Sequence variants of a minibinder against Csm2

The target is the CRISPR system Cms protein Csm2 from Thermococcaceae.

Target sequence: MSLDPFVIRDEVNSKHIDVNKYRRETEEIARSAEKFHEWEPYRLLENAMKVAAFLKVTGLKTNQVRRVLEMARDIELKIRVGRAENITLDVTRMRFLLAYTVGRAGRRERSSIEAFYRVLDPMLKQMSEDEDFARRYFGKFFDFLQAVVAYHRFFGGEEK

Starting binder sequence: SLEEEVEKIQKTSKTASEVYKRALEYAHKNGINLVKAAYMAFILLRLNEKFGKNFKDGFERHQ

Backbone model:
């Protein structure tokens, strides 16, 4: 494990935050996100920490990050209890809801939520197009989201 | 169990960062989900009442 969230928390709450570093890291993650199924467990956590750090320094609120997690929760629950029949359809609906959320975002938070979207949508796209892939990897996608929410709050993300 | 091991780690560690790192190492070695391990470490550490509550709320609300 190369990243320490306690070090990152100090960095993102300091007077000398390098926002461009976190932006570049988030963009790199977005470019690799179509291959998230290949991320090793530590890589998944590190990517979640980097995304969460960027969302924190750009001011996305905790309730906004949690709302994205909530979109995925119903799908994850269906899969986990064996009641998921059309995962690709459910994921497609989530893609629409997420894009709609970005389009409605206020000017203050739009760039932040859009960056989050650019990370998430490549993952969702694959799961919207392949039922077996979605069934196999939606749990990993959900784990990533949970980690982003947790680290965002740990880094001092404001509720509202 | 993960919870029992993280409790032992908490009692034998000098810093919160050490508890976190050791909990993840245990989980990784044993094929346990690393997100769950991070969650357990944060809750048991009780690093910040505000942080611990919000982390737990996010995880449990959609259980």
């Amino acid at each position: 494990m190369s990243l320490d969230p306690f070090v990152i928390r100090d960095e993102v709450n300091s007077k000398h935050i390098d926002v461009n570093k976190y932006r570049r890291e988030t963009e790199e993650i977005a470019r690799s996100a179509e291959k998230f199924h290949e991320w090793e467990p530590y890589r998944l956590l590190e990517n979640a920490m980097k995304v969460a750090a960027f969302l924190k320094v750009t001011g996305l609120k905790t309730n906004q990050v949690r709302r994205v997690l909530e979109m995925a929760r119903d799908i994850e629950l269906k899969i986990r209890v064996g009641r998921a029949e059309n995962i690709t359809l459910d994921v497609t609906r989530m893609r629409f809801l997420l894009a709609y959320t970005v389009g409605r975002a206020g000017r203050r938070e739009r760039s932040s939520i859009e960056a989050f979207y650019r990370v998430l949508d490549p993952m969702l796209k694959q799961m919207s197009e392949d039922e077996d892939f979605a069934r196999r990897y939606f749990g990993k996608f959900f784990d990533f989201l949970q980690a982003v929410v947790a680290y965002h709050r740990f880094f001092g993300g404001e509720e509202k | 169990s993960l919870e029992e091991e993280v409790e032992k780690i908490q009692k034998t560690s000098k810093t919160a960062s050490e508890v976190y790192k050791r909990a993840l190492e245990y989980a990784h070695k044993n094929g346990i989900n690393l997100v769950k391990a991070a969650y357990m470490a944060f809750i048991l550490l009780r690093l910040n009442e505000k942080f611990g509550k919000n982390f737990k709320d996010g995880f449990e609300r959609h259980q």

All structures and binding outcomes described here come from prediction, and none has been measured.

The first candidate carries the binder mutation G58I and is predicted to be a far worse binder than the starting design, which serves as the baseline. G58 lies in the binder's C-terminal loop and has no steady contact with the target. The variant cannot be placed on Csm2 with confidence, so contacts do not explain the loss, although the loop may need the small size or backbone freedom of glycine.

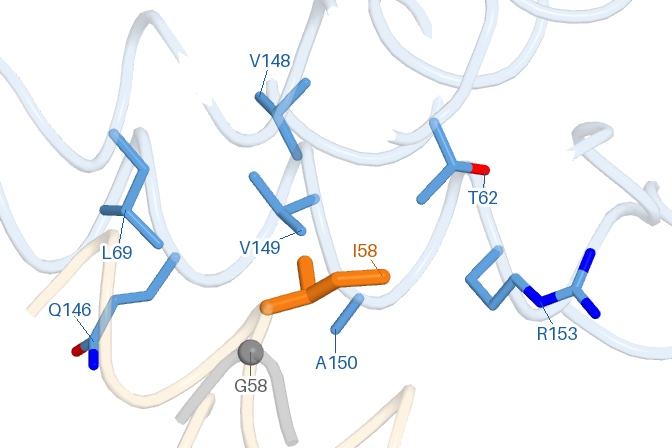
G58I is overlaid on the baseline pose, with the old residue in gray, the new side chain in orange and target residues, including L69, V149 and R153, in blue. Each close-up shows one of several predicted models, with close polar atoms joined by dashes; some don't hold up in repeat predictions, and the text doesn't count them.

The H62L candidate is expected to bind the target far less well. H62, near the end of the same loop, makes no lasting contact, yet with leucine there the binder has no reliable pose. No lost interaction accounts for this result.

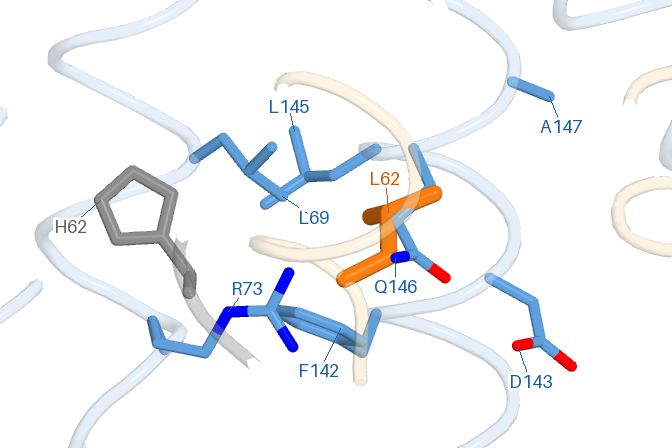
H62L is shown with target residues including L69, R73 and Q146.

With N33R in place, modelled binding is far weaker than for the baseline. N33, in the loop between binder helices 2 and 3, hydrogen bonds to target D143. Arginine could in principle pair with that aspartate, but no convincing complex forms, which suggests that a short polar side chain fits the spacing better.

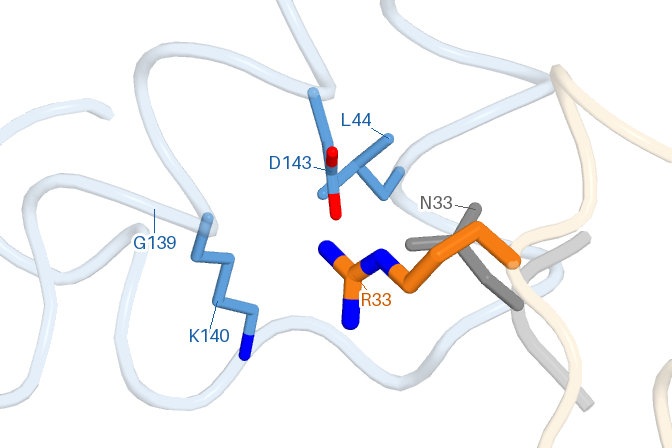
N33R is shown with target L44, G139, K140 and D143.

The candidate combining L45R, N54Y and H62Q is a far poorer binder in the prediction. Binder L45, in helix 3, only grazes target F6, and loop residues N54 and H62 have no regular partners. The variant's placement is uncertain. A charge at a hydrophobic helix position could be costly, but the effects of the three mutations cannot be separated.

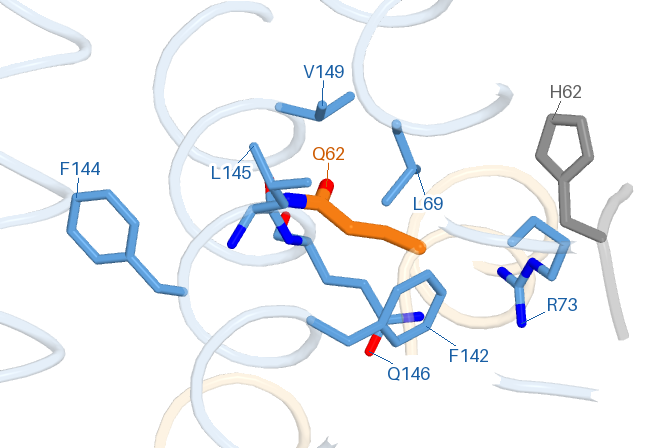
H62Q is shown with target residues including L69, R73, Q146 and V149.

The L34Y, F59I and Q63R candidate is computed to bind far worse. In the baseline, L34 of helix 3 rests against target P41, Y42 and L45, while binder loop residues F59 and Q63 make no consistent contact. The variant finds no dependable pose. Tyrosine may be too bulky for the leucine's site, though either loop mutation could contribute.

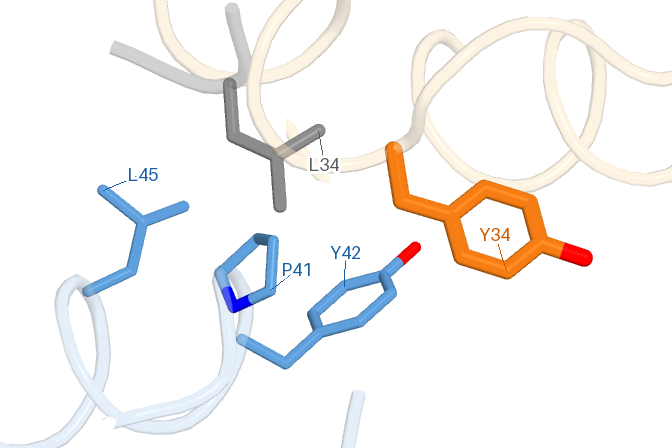
L34Y is shown with target P41, Y42 and L45.

With G58L, predicted binding is far weaker than for the baseline. The glycine has no steady contact to lose, and the leucine variant has no well-defined position on the target. Leucine lacks the β-branch of isoleucine and fares similarly, so the cause may be added bulk or the loss of glycine's flexibility.

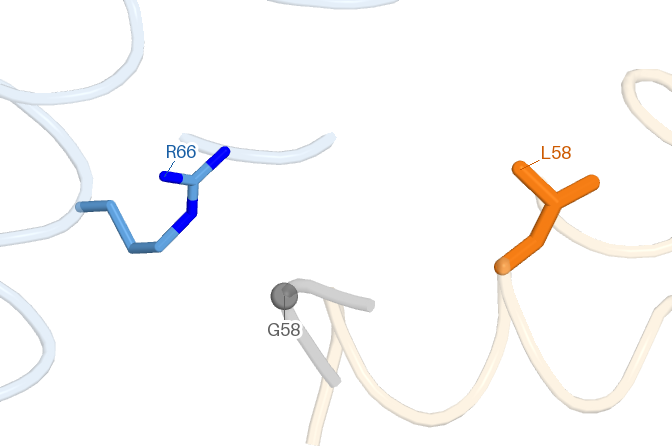
G58L is shown with target R66.

The L45F candidate is modelled as a much worse binder than the baseline. Binder L45 lies at the edge of the interface, just brushing target F6, and phenylalanine leaves the complex unresolved. That marginal contact explains little, but the larger ring might disturb packing within the binder.

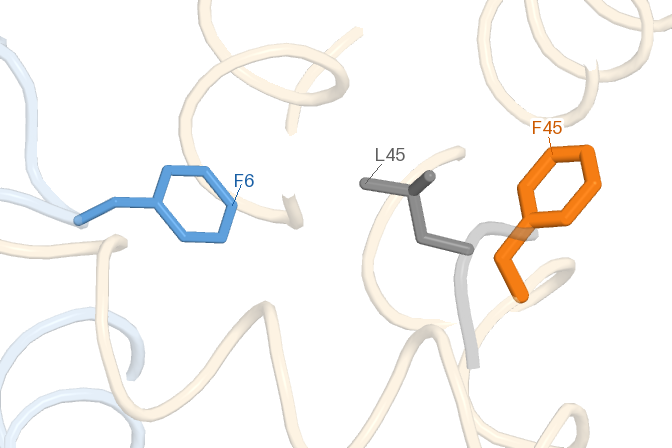
The binder mutation L45F is shown with target F6.

The F42T candidate is expected to bind far more weakly. F42, in binder helix 3, packs against target Y151 and F154, and the threonine variant has no credible binding mode. A small polar side chain probably cannot cover this aromatic surface as a phenyl ring does.

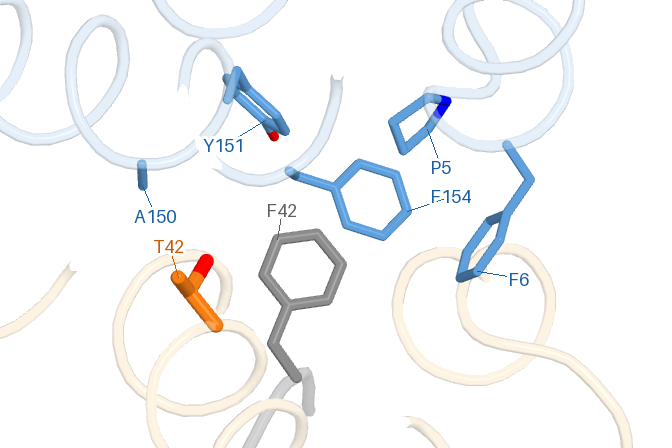
F42T is shown with target residues including F6, Y151 and F154.

With A16G, V35P and N54D together, computed binding is far weaker. In the baseline, A16 of helix 2 touches target F6, V35 of helix 3 lies against target D143 and A147, and binder N54 has no steady partner. The variant is not reliably placed. Glycine and proline can both destabilize helices, but no single mutation can be assigned the loss.

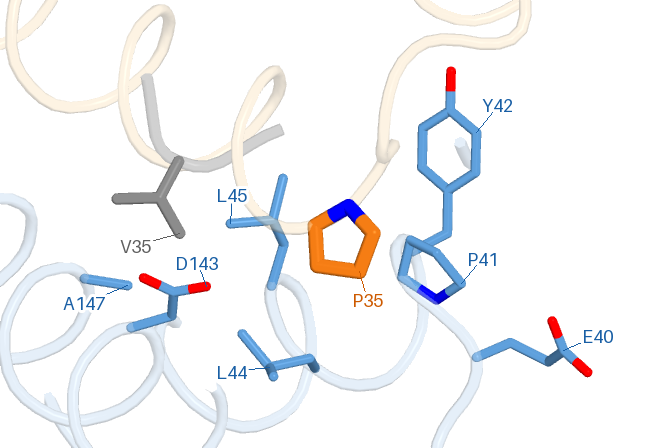
V35P is shown with target residues including L44, D143 and A147.

The V35D, F42V and R61Q candidate is predicted to be a far worse binder, leaving the starting design as the baseline. No trustworthy pose emerges. V35D would put a negative charge beside target D143, and F42V would shrink the group covering target Y151 and F154. Both are plausible causes, although the change at binder R61, a loop residue without stable contacts, cannot be excluded.

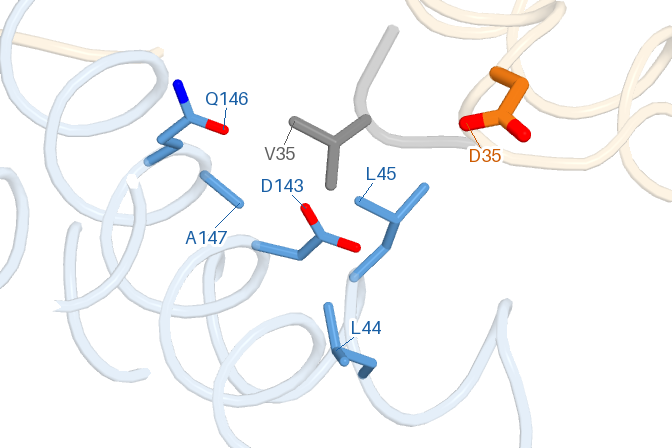
V35D is shown with target residues including D143, Q146 and A147.

The K56P candidate is modelled to bind far better and becomes the baseline. K56, in the C-terminal loop, has no steady contact, whereas proline packs against target R153. Its neighbours also engage: binder N54 gains a backbone hydrogen bond with target R9, and binder F55 settles against target F6 and F154. Proline restricts the backbone and may hold the loop in a shape that fits this surface.

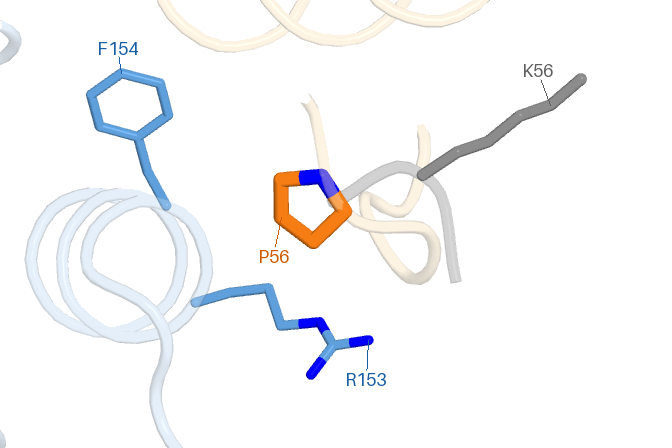
K56P is shown with target R153 and F154, with the earlier binder overlaid on the variant's pose.

With L34R added to this baseline, predicted binding is far weaker. Binder L34 occupies the hydrophobic patch of target P41, Y42 and L45, and the arginine variant has no clear pose. The patch probably accommodates a long, charged side chain poorly.

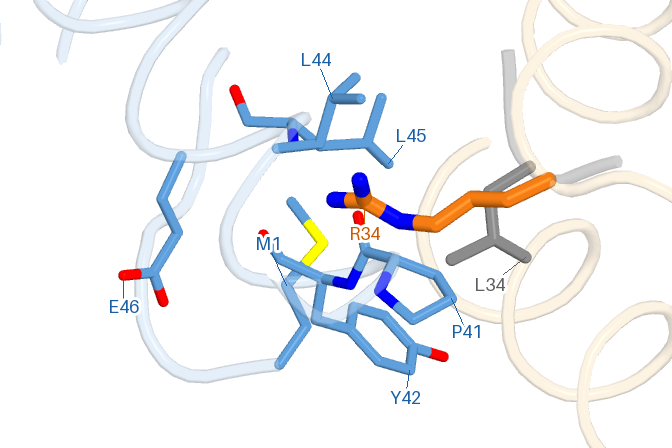
L34R is shown with target residues including P41, Y42, L45 and E46.

The S17M, N54Y and P56E candidate is computed to be a far worse binder than the baseline. S17, in helix 2, hydrogen bonds to target D4 and touches target F6, while binder N54 and P56 engage target R9 and R153, respectively. The variant cannot be positioned with confidence, even though glutamate could complement R153. Losing the serine hydroxyl or the proline's constraint may matter, but this candidate isolates neither.

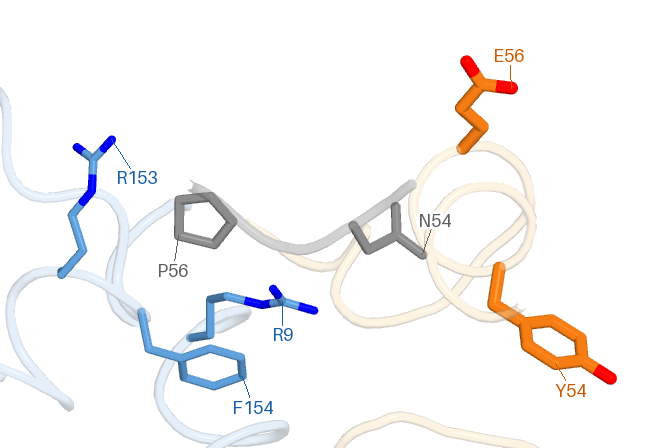
P56E and N54Y are shown with target R9, R153 and F154.

The A38V candidate is expected to bind better, and the mutation is carried forward with K56P. A38, in binder helix 3, scarcely reaches target Y151, whereas valine packs against both L45 and Y151 of the target. Its extra methyl groups appear to fill a small hydrophobic gap.

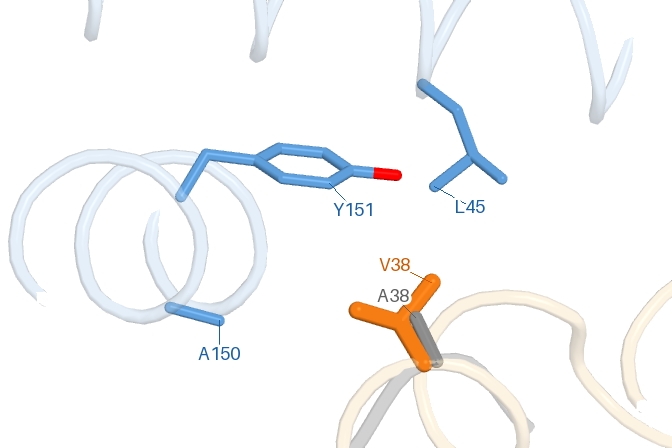
A38V is shown with target L45, A150 and Y151.

With E7K, F55I and H62Y in place, modelled binding is stronger, and all three mutations enter the baseline. Where H62 has no steady contact, Y62 packs against target R66, L69, E70 and V149 and forms backbone hydrogen bonds with target R73 and Q146. Binder I55 keeps the contact with target F6 but loses that with F154, and position 7, in helix 1, stays out of the interface. Binder R61 also comes close to target R66, a potentially repulsive pairing. The tyrosine's new contacts offer a plausible explanation for the gain, but none of these mutations is tested alone.

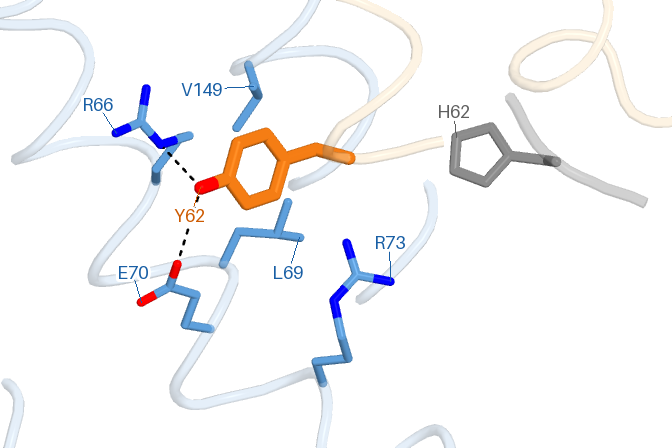
H62Y is shown with target R66, L69, E70, R73 and V149, with the earlier binder overlaid on the variant's pose.

The P56D candidate is predicted to be a worse binder than the baseline and is not retained. In this background, P56 lies against target R153 and F154. Aspartate still touches R153 and adds a salt bridge to it, but gives up F154. Binder I55 shifts from target F6 to F154, and binder D57 loses its backbone hydrogen bond with R153. The new charge pair apparently does not make up for proline's packing and its influence on loop shape.

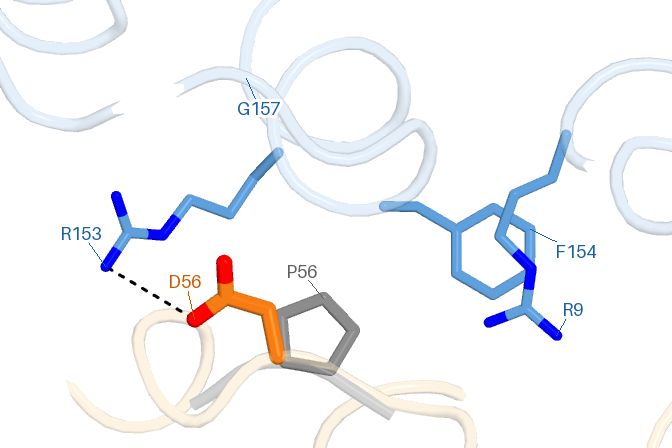
P56D is shown with target R9, R153, F154 and G157.

The best design overall carries E7K, A38V, F55I, K56P and H62Y, and it is predicted to bind far better than the starting design, with a confidently modelled interface.

Final binder sequence: SLEEEVKKIQKTSKTASEVYKRALEYAHKNGINLVKAVYMAFILLRLNEKFGKNIPDGFERYQ

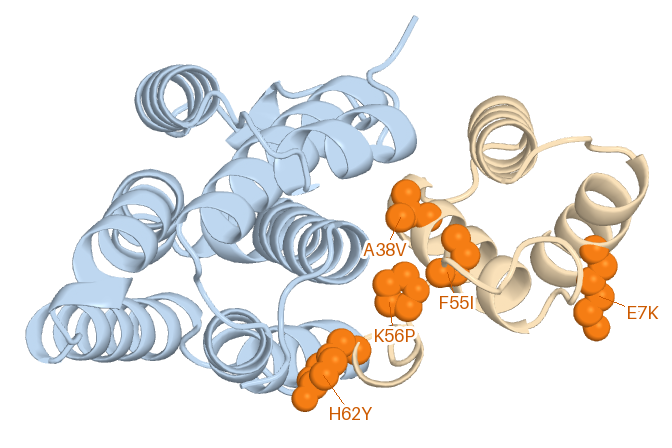
The final complex is shown with the target in pale blue, the binder in pale orange and the side chains that differ from the start as orange spheres.

The predictions favor a binder whose helices present a hydrophobic face to Csm2. On helix 3, this means leucine at 34 for target P41, Y42 and L45, valine at 35 near target A147, valine rather than alanine at 38 for target L45 and Y151, and phenylalanine at 42 for target Y151 and F154. Binder Y20, L24, H28 and Y39 extend this face, although they are never varied. At its edges, binder A16 meets target F6, and the short polar residues S17 and N33 hydrogen bond to target D4 and D143, respectively.

In the C-terminal loop, the predictions favor proline at 56 against target R153 and F154, even over an aspartate that forms a salt bridge. The preferred loop also has hydrophobic residues at 55 and 59 and a tyrosine at 62 reaching target L69 and V149, though their separate contributions are unknown. Changes to avoid, in the backgrounds examined, are arginine at binder position 33 or 34, a small residue at 42, phenylalanine at 45, a bulky aliphatic residue in place of G58, and leucine at 62.